Editing a minibinder against archaeal ribosomal protein eL14

The target is the archaeal large ribosomal subunit protein eL14: MSAIEIGRVCVKTKGREAGKRCVVVDIIDKNFVIASGPKELTGIKRRRVNINHLEPTEEKINIKRNTTDEEIRELLEKEEKKT

The starting binder is: GPDDEEVDRLLRGFTPEEVDEIMDHAQDEEDIKEIRDRRVRRAARRLYRRFRRRYPGERDFEREDRRGARSFLIVFARFLRRFMERRARRRRRR

Co-folded model of the target and the binder:
């Protein structure tokens, strides 16, 4: 069972970007996080997202809070290579 | 406080669905442009510009310690959440 936390890869479940993957980059409070696809990988730009609109996956990358989209992209590409 | 009162004033008269759209899109100018209803788009833009100026975030605080400043997205989300809670309480009384 996966938790919503910094570095967690999630799938958006609502809105125009539903079905697309993003990474939690910061936790604002019990209702909102900041997430990024990043845009060049999944189309989701860095933005505020309601936690209830996210489905966590088993995938997690090791990032610091508010890291850059470039670092996220590099880590996601490494994760894809392992599989 | 006065920013909460401004949020109340600017969002008065919008449905919960319209407020949700404002909250989702009032994060940058490109998102705001995607709102189709002109009245909703105008409100989102006014809120965005007001809070962007008041709480500019990392871009306008490069010399200040980021530990004492929050990004625009975080601060704005908190004001919008408080608005939703206040509106829900008022509807229960009426």
């Amino acid at each position: 069972m996966s938790a919503i936390e910094i570095g967690r890869v999630c799938v958006k479940t609502k809105g125009r970007e539903a079905g697309k993957r993003c990474v939690v980059v910061d936790i604002i409070d019990k209702n909102f996080v900041i997430a990024s696809g990043p845009k060049e990988l999944t189309g989701i730009k860095r933005r505020r997202v309601n936690i209830n609109h996210l489905e966590p996956t088993e995938e997690k990358i090791n990032i610091k809070r508010n890291t850059t989209d470039e670092e996220i992209r590099e880590l996601l590409e490494k994760e894809e290579k392992k599989t | 406080g006065p920013d909460d009162e401004e949020v109340d004033r600017l969002l008065r008269g919008f449905t919960p669905e319209e407020v949700d759209e404002i909250m989702d899109h009032a994060q940058d100018e490109e998102d705001i442009k995607e709102i189709r209803d002109r009245r909703v788009r105008r409100a989102a833009r006014r809120l965005y510009r007001r809070f962007r100026r008041r709480y500019p975030g990392e871009r306008d605080f490069e010399r200040e310690d980021r530990r004492g400043a929050r990004s625009f997205l975080i601060v704005f989300a908190r004001f919008l959440r408080r608005f939703m809670e206040r509106r829900a309480r008022r509807r229960r009384r009426r």

Every structure and effect on binding described here comes from computation, not experiment.

Carrying Q27->W, the binder is predicted to bind less well than the parent sequence, which for now is the starting design. Q27, in the binder's helix 2, lies against target R47 and R48 and hydrogen-bonds to the backbone of R48. Tryptophan is much bulkier and may be unable to reproduce that bond, though the mutant cannot be placed reliably enough to tell.

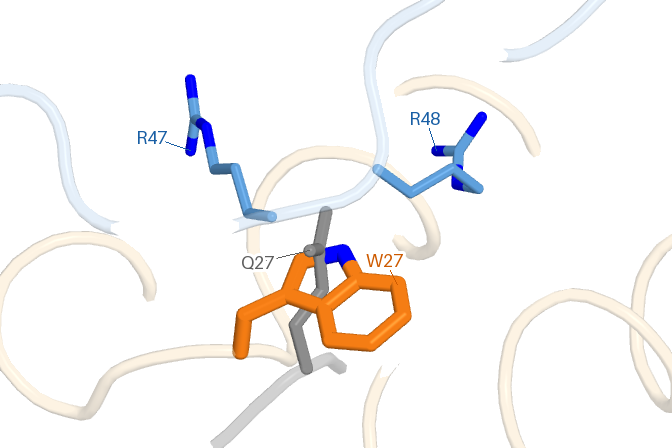
Q27->W near target R47 and R48, with the old side chain in gray, the new one in orange and target residues in blue. Only one of the repeated predictions is pictured each time, with dashes for its possible hydrogen bonds; only those that persist from model to model count as bonds in the text.

After I74->T, the modelled binder holds the target more loosely than the parent sequence does. I74, in helix 5, rests on target I28. The mutant's pose is uncertain, but a smaller, polar threonine is plausibly a poorer partner for that hydrophobic side chain.

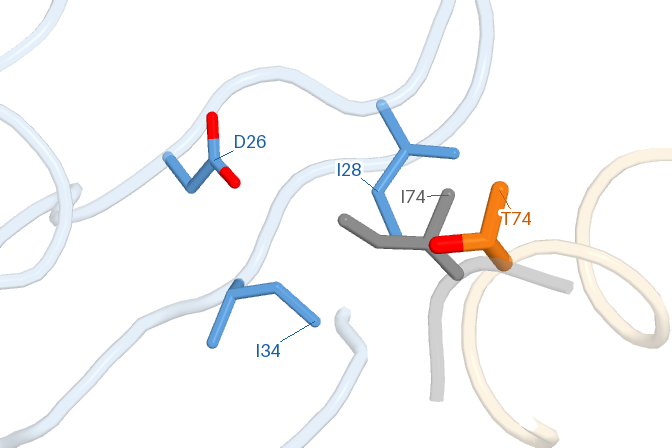
I74->T with target D26, I28 and I34.

Adding D28->A and I74->V should, by prediction, make binding far weaker. Alanine cannot form the salt bridge from the binder's loop residue D28 to target K45, and valine offers target I28 one carbon fewer. Either could matter, and no dependable pose emerges.

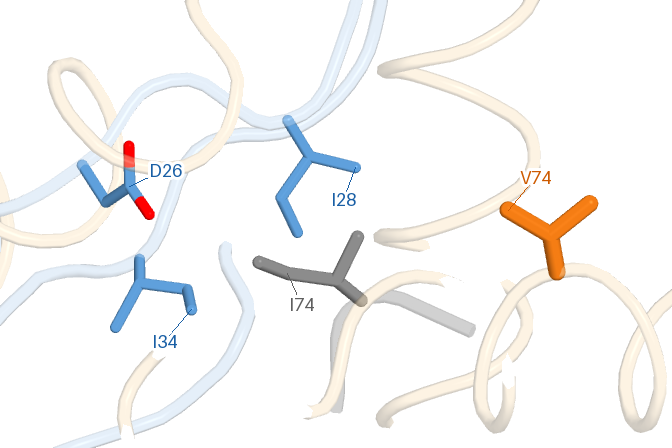
I74->V near target D26, I28 and I34, with the mutant laid onto the earlier design's pose.

Following E34->A, L73->V and I74->A, the binder is expected to bind less tightly. In the parent sequence, E34 in helix 3 forms a salt bridge with target R16, while L73 and I74 in helix 5 cover target I34, R47 and I28. All three side chains shrink, probably giving up contact, but the new arrangement is unresolved.

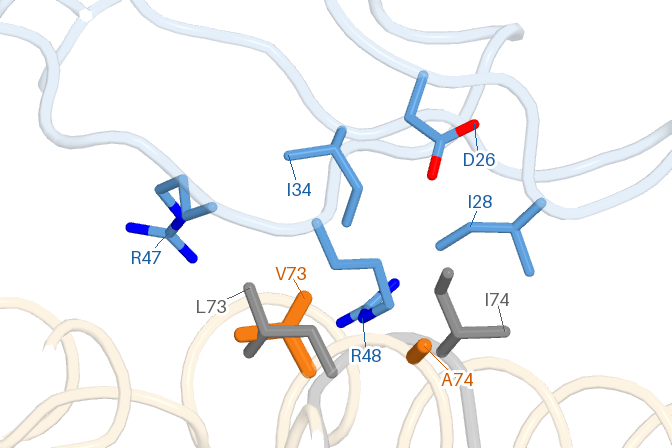
L73->V and I74->A with target D26, I28, I34, R47 and R48.

With H25->G, F76->N and R81->N, binding is expected to increase relative to the parent sequence. In helix 5, F76 has no lasting contact, whereas N76 hydrogen-bonds to target R48. N81 trades arginine's salt bridge with target D29 for hydrogen bonds to D29 and N31, and also leans on target F32. Short amides, which both donate and accept hydrogen bonds, seem to suit these polar neighbours. G25, in helix 2, loses only a faint touch on target R16. Credit cannot be divided among the edits, and all three enter the parent sequence.

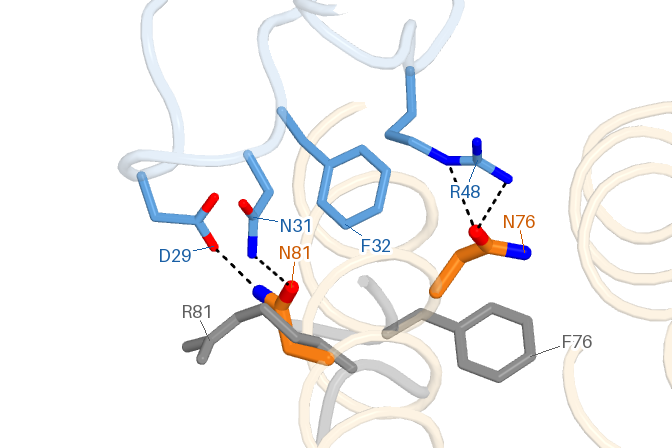
R81->N and F76->N with target D29, N31, F32 and R48.

According to the structural model, F61->Y with R66->P leaves binding about the same. In a binder loop, Y61 settles against target R46, which F61 only grazes. In helix 5, P66 removes a positive charge from beside that arginine but loses R66's contact with target T68. Gains and losses may cancel, and neither edit is kept.

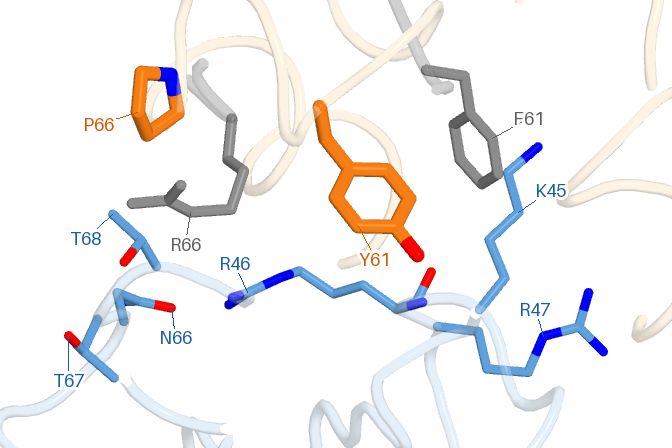
R66->P and F61->Y with target K45, R46, R47, N66, T67 and T68.

Carrying D24->E and R66->L, the binder is essentially unchanged in predicted binding. D24, in helix 2, holds target R47 through a backbone hydrogen bond and a salt bridge, but the longer glutamate pairs with target K12 instead. L66 removes the like charge near target R46 and meets target N66. One edit may offset the other, and the parent sequence stands.

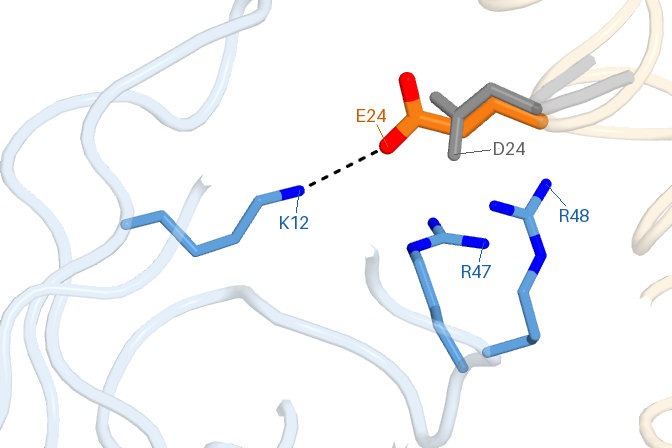
D24->E with target K12, R47 and R48.

After E62->D and N76->F, the modelled binder grips more loosely than the parent sequence. The loop residue at 62 loses only a marginal contact with target K45. Phenylalanine at 76 lies against target R48 but cannot replace asparagine's hydrogen bond. That loss is the likelier cause, though it is not isolated, and new contacts from binder D20 to target H53 and binder Q27 to target R47 do not compensate.

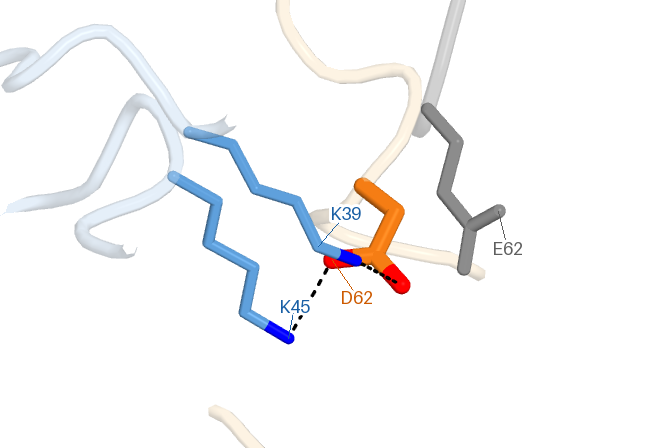
E62->D with target K39 and K45.

Adding D24->E, E62->H and I74->M is predicted to weaken binding. E24 bridges to target K12 and R47 but approaches the negative target E17. H62 rests on target K45, and M74 still meets target I28, while binder A77 loses touch with target R48. Repulsion or altered packing along helix 5 could be responsible.

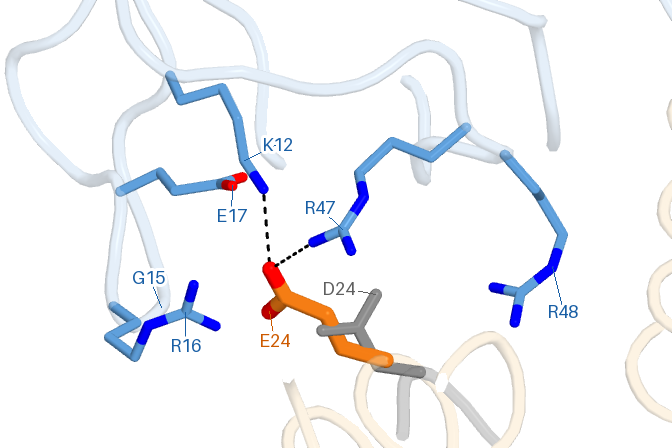
D24->E with target K12, G15, R16, E17, R47 and R48.

Following A77->R, the binder is expected to bind less tightly. A77, in helix 5, nestles among target I28, F32 and R48. Arginine reaches target I28 and D29 instead, and its neighbours suffer: binder I74 leaves target I28, N76 loses its hydrogen bond to target R48, and N81 loses its bond to target N31. The site appears too cramped for a long side chain.

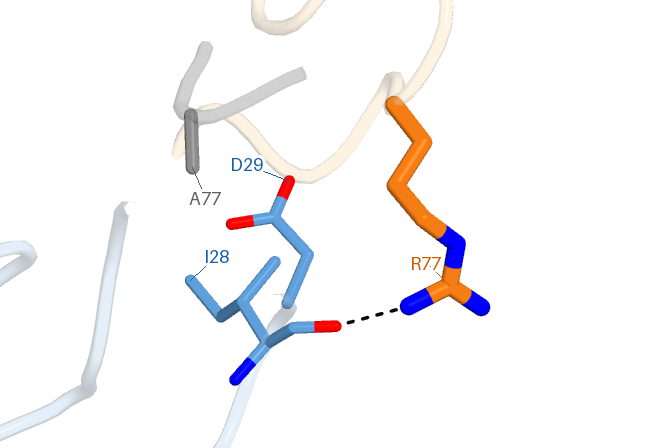
A77->R near target I28 and D29, with the old binder laid onto the new pose.

With R66->L alone, binding is expected to rise above that of the parent sequence. Leucine keeps the contact with target T68 without placing a positive charge beside target R46. This suggests that an uncharged side chain that still packs is useful here: proline lost the contact, and D24->E may have masked leucine's benefit earlier. L66 joins the parent sequence.

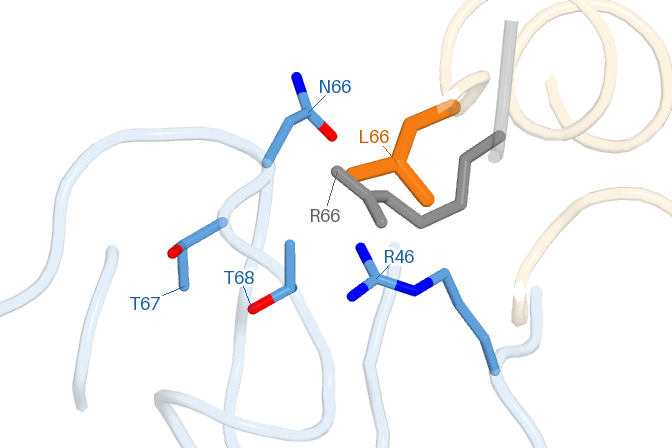
R66->L with target R46, N66, T67 and T68.

In the structural model, L73->N with I74->A greatly decreases binding. L73 lies across target I34, R46 and R47, whereas polar N73 meets I34 and R48, and A74 scarcely reaches target I28. Binder R70 loses its salt bridge to target D26. Binder D24 switches from target R48, its partner in the current parent sequence, to R47, and binder D20 gains a hydrogen bond to target H53. Stripping hydrophobic cover from the target's two isoleucines is the probable cost.

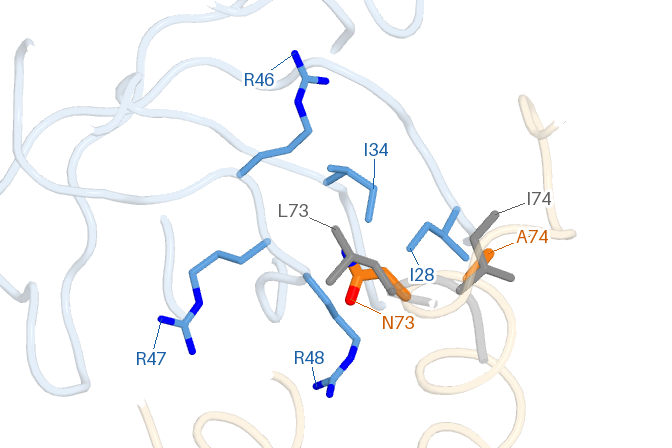
L73->N and I74->A with target I28, I34, R46, R47 and R48.

Carrying M23->Y, the binder shows about the same predicted binding as the parent sequence. This helix 2 residue hydrogen-bonds to target R48 through its backbone, which tyrosine does as well as methionine. That probably explains the indifference, and M23 stays.

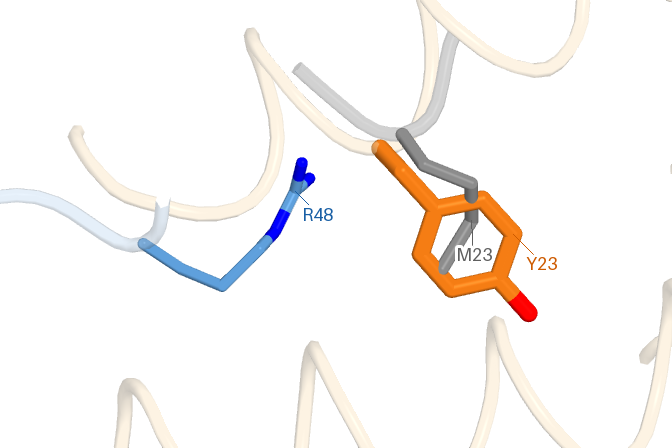
M23->Y with target R48.

After D24->A, the binder is predicted to hold on more loosely. Aspartate's salt bridge with target R48 gives way to a glancing contact, and binder R70 comes near the like-charged target R65. A small nonpolar side chain apparently offers too little to this arginine-rich patch.

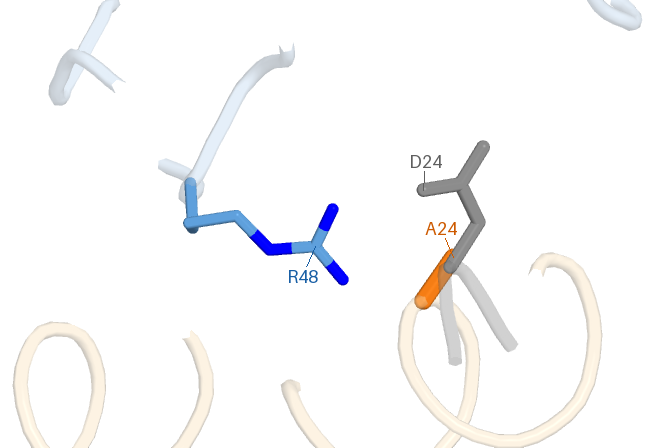
D24->A with target R48.

Adding E64->G should weaken computed binding. Neither residue at this binder loop position makes a lasting contact with the target, so contacts do not explain the result. Glycine might make the loop too flexible.

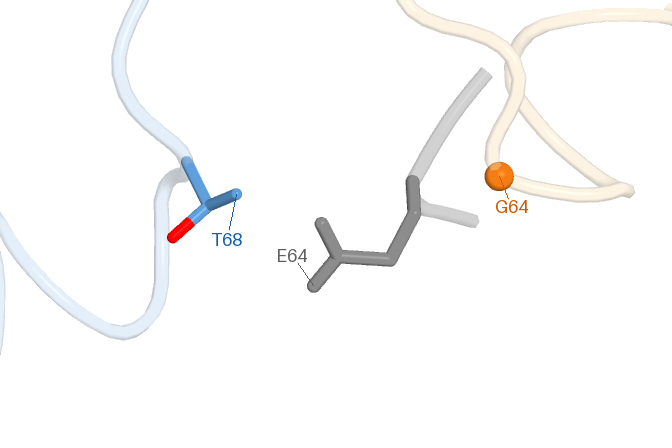
E64->G with target T68.

Following D24->Q and E34->R, the binder is expected to bind about as tightly as the parent sequence. Q24 only brushes target R47 and R48, and binder M23 loses its backbone bond to R48. R34 keeps the contact with target R16, although their charges match. A new backbone hydrogen bond between binder F61 and target D69 may compensate, so losing the charge at 24 is not always costly. Neither edit is kept.

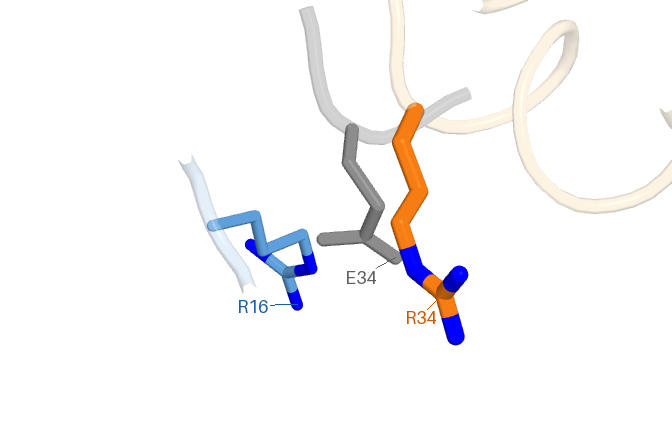
E34->R with target R16.

With E34->K and G68->A, binding is expected to increase. K34 lies against target R16, as E34 does in the parent sequence, where it no longer forms a salt bridge. Binder D24 moves from target R48 to R47, making a salt bridge and a backbone hydrogen bond, although that switch also appeared in a much poorer mutant. Binder position 68 has no steady contact either way, but alanine may stabilize helix 5 better than glycine. The contacts leave the cause open, and both edits are kept.

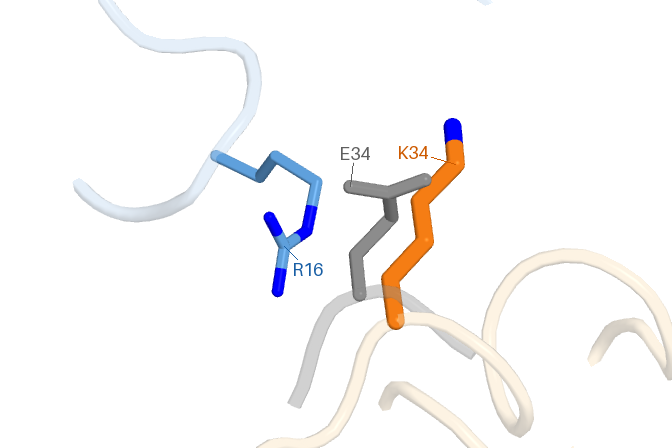
E34->K with target R16.

This mutant is the best design overall, with a confidently modelled interface and far better predicted binding than the start. It carries H25->G, E34->K, R66->L, G68->A, F76->N and R81->N.

Its sequence is: GPDDEEVDRLLRGFTPEEVDEIMDGAQDEEDIKKIRDRRVRRAARRLYRRFRRRYPGERDFEREDLRAARSFLIVNARFLNRFMERRARRRRRR

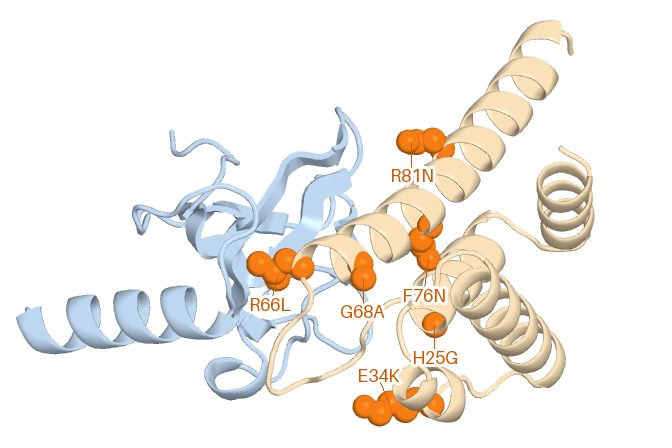
The whole final complex, with the target in pale blue, the binder in pale orange and side chains that differ from the start as orange spheres.

The predictions favor a binder whose helix 5 covers the target's hydrophobic I28, F32 and I34. That means full-sized aliphatic side chains at binder L73 and I74 and a small one at A77, with L80 and M84 adding cover over F32. Around this core they favor short amides at 76 and 81, hydrogen-bonding to target R48, D29 and N31, and an uncharged leucine at 66 against target T67 and T68. Binder R70 pairs with target D26.

The target's basic K45, R47 and R48 are best met, in these models, by binder D24, D28 and D31, together with Q27 and the backbone at 23. Position 34 lies against target R16 and need not be acidic. The predictions argue against tryptophan at 27, arginine at 66 or 77, smaller or polar residues at 73 and 74, alanine at 24 and glycine at 64.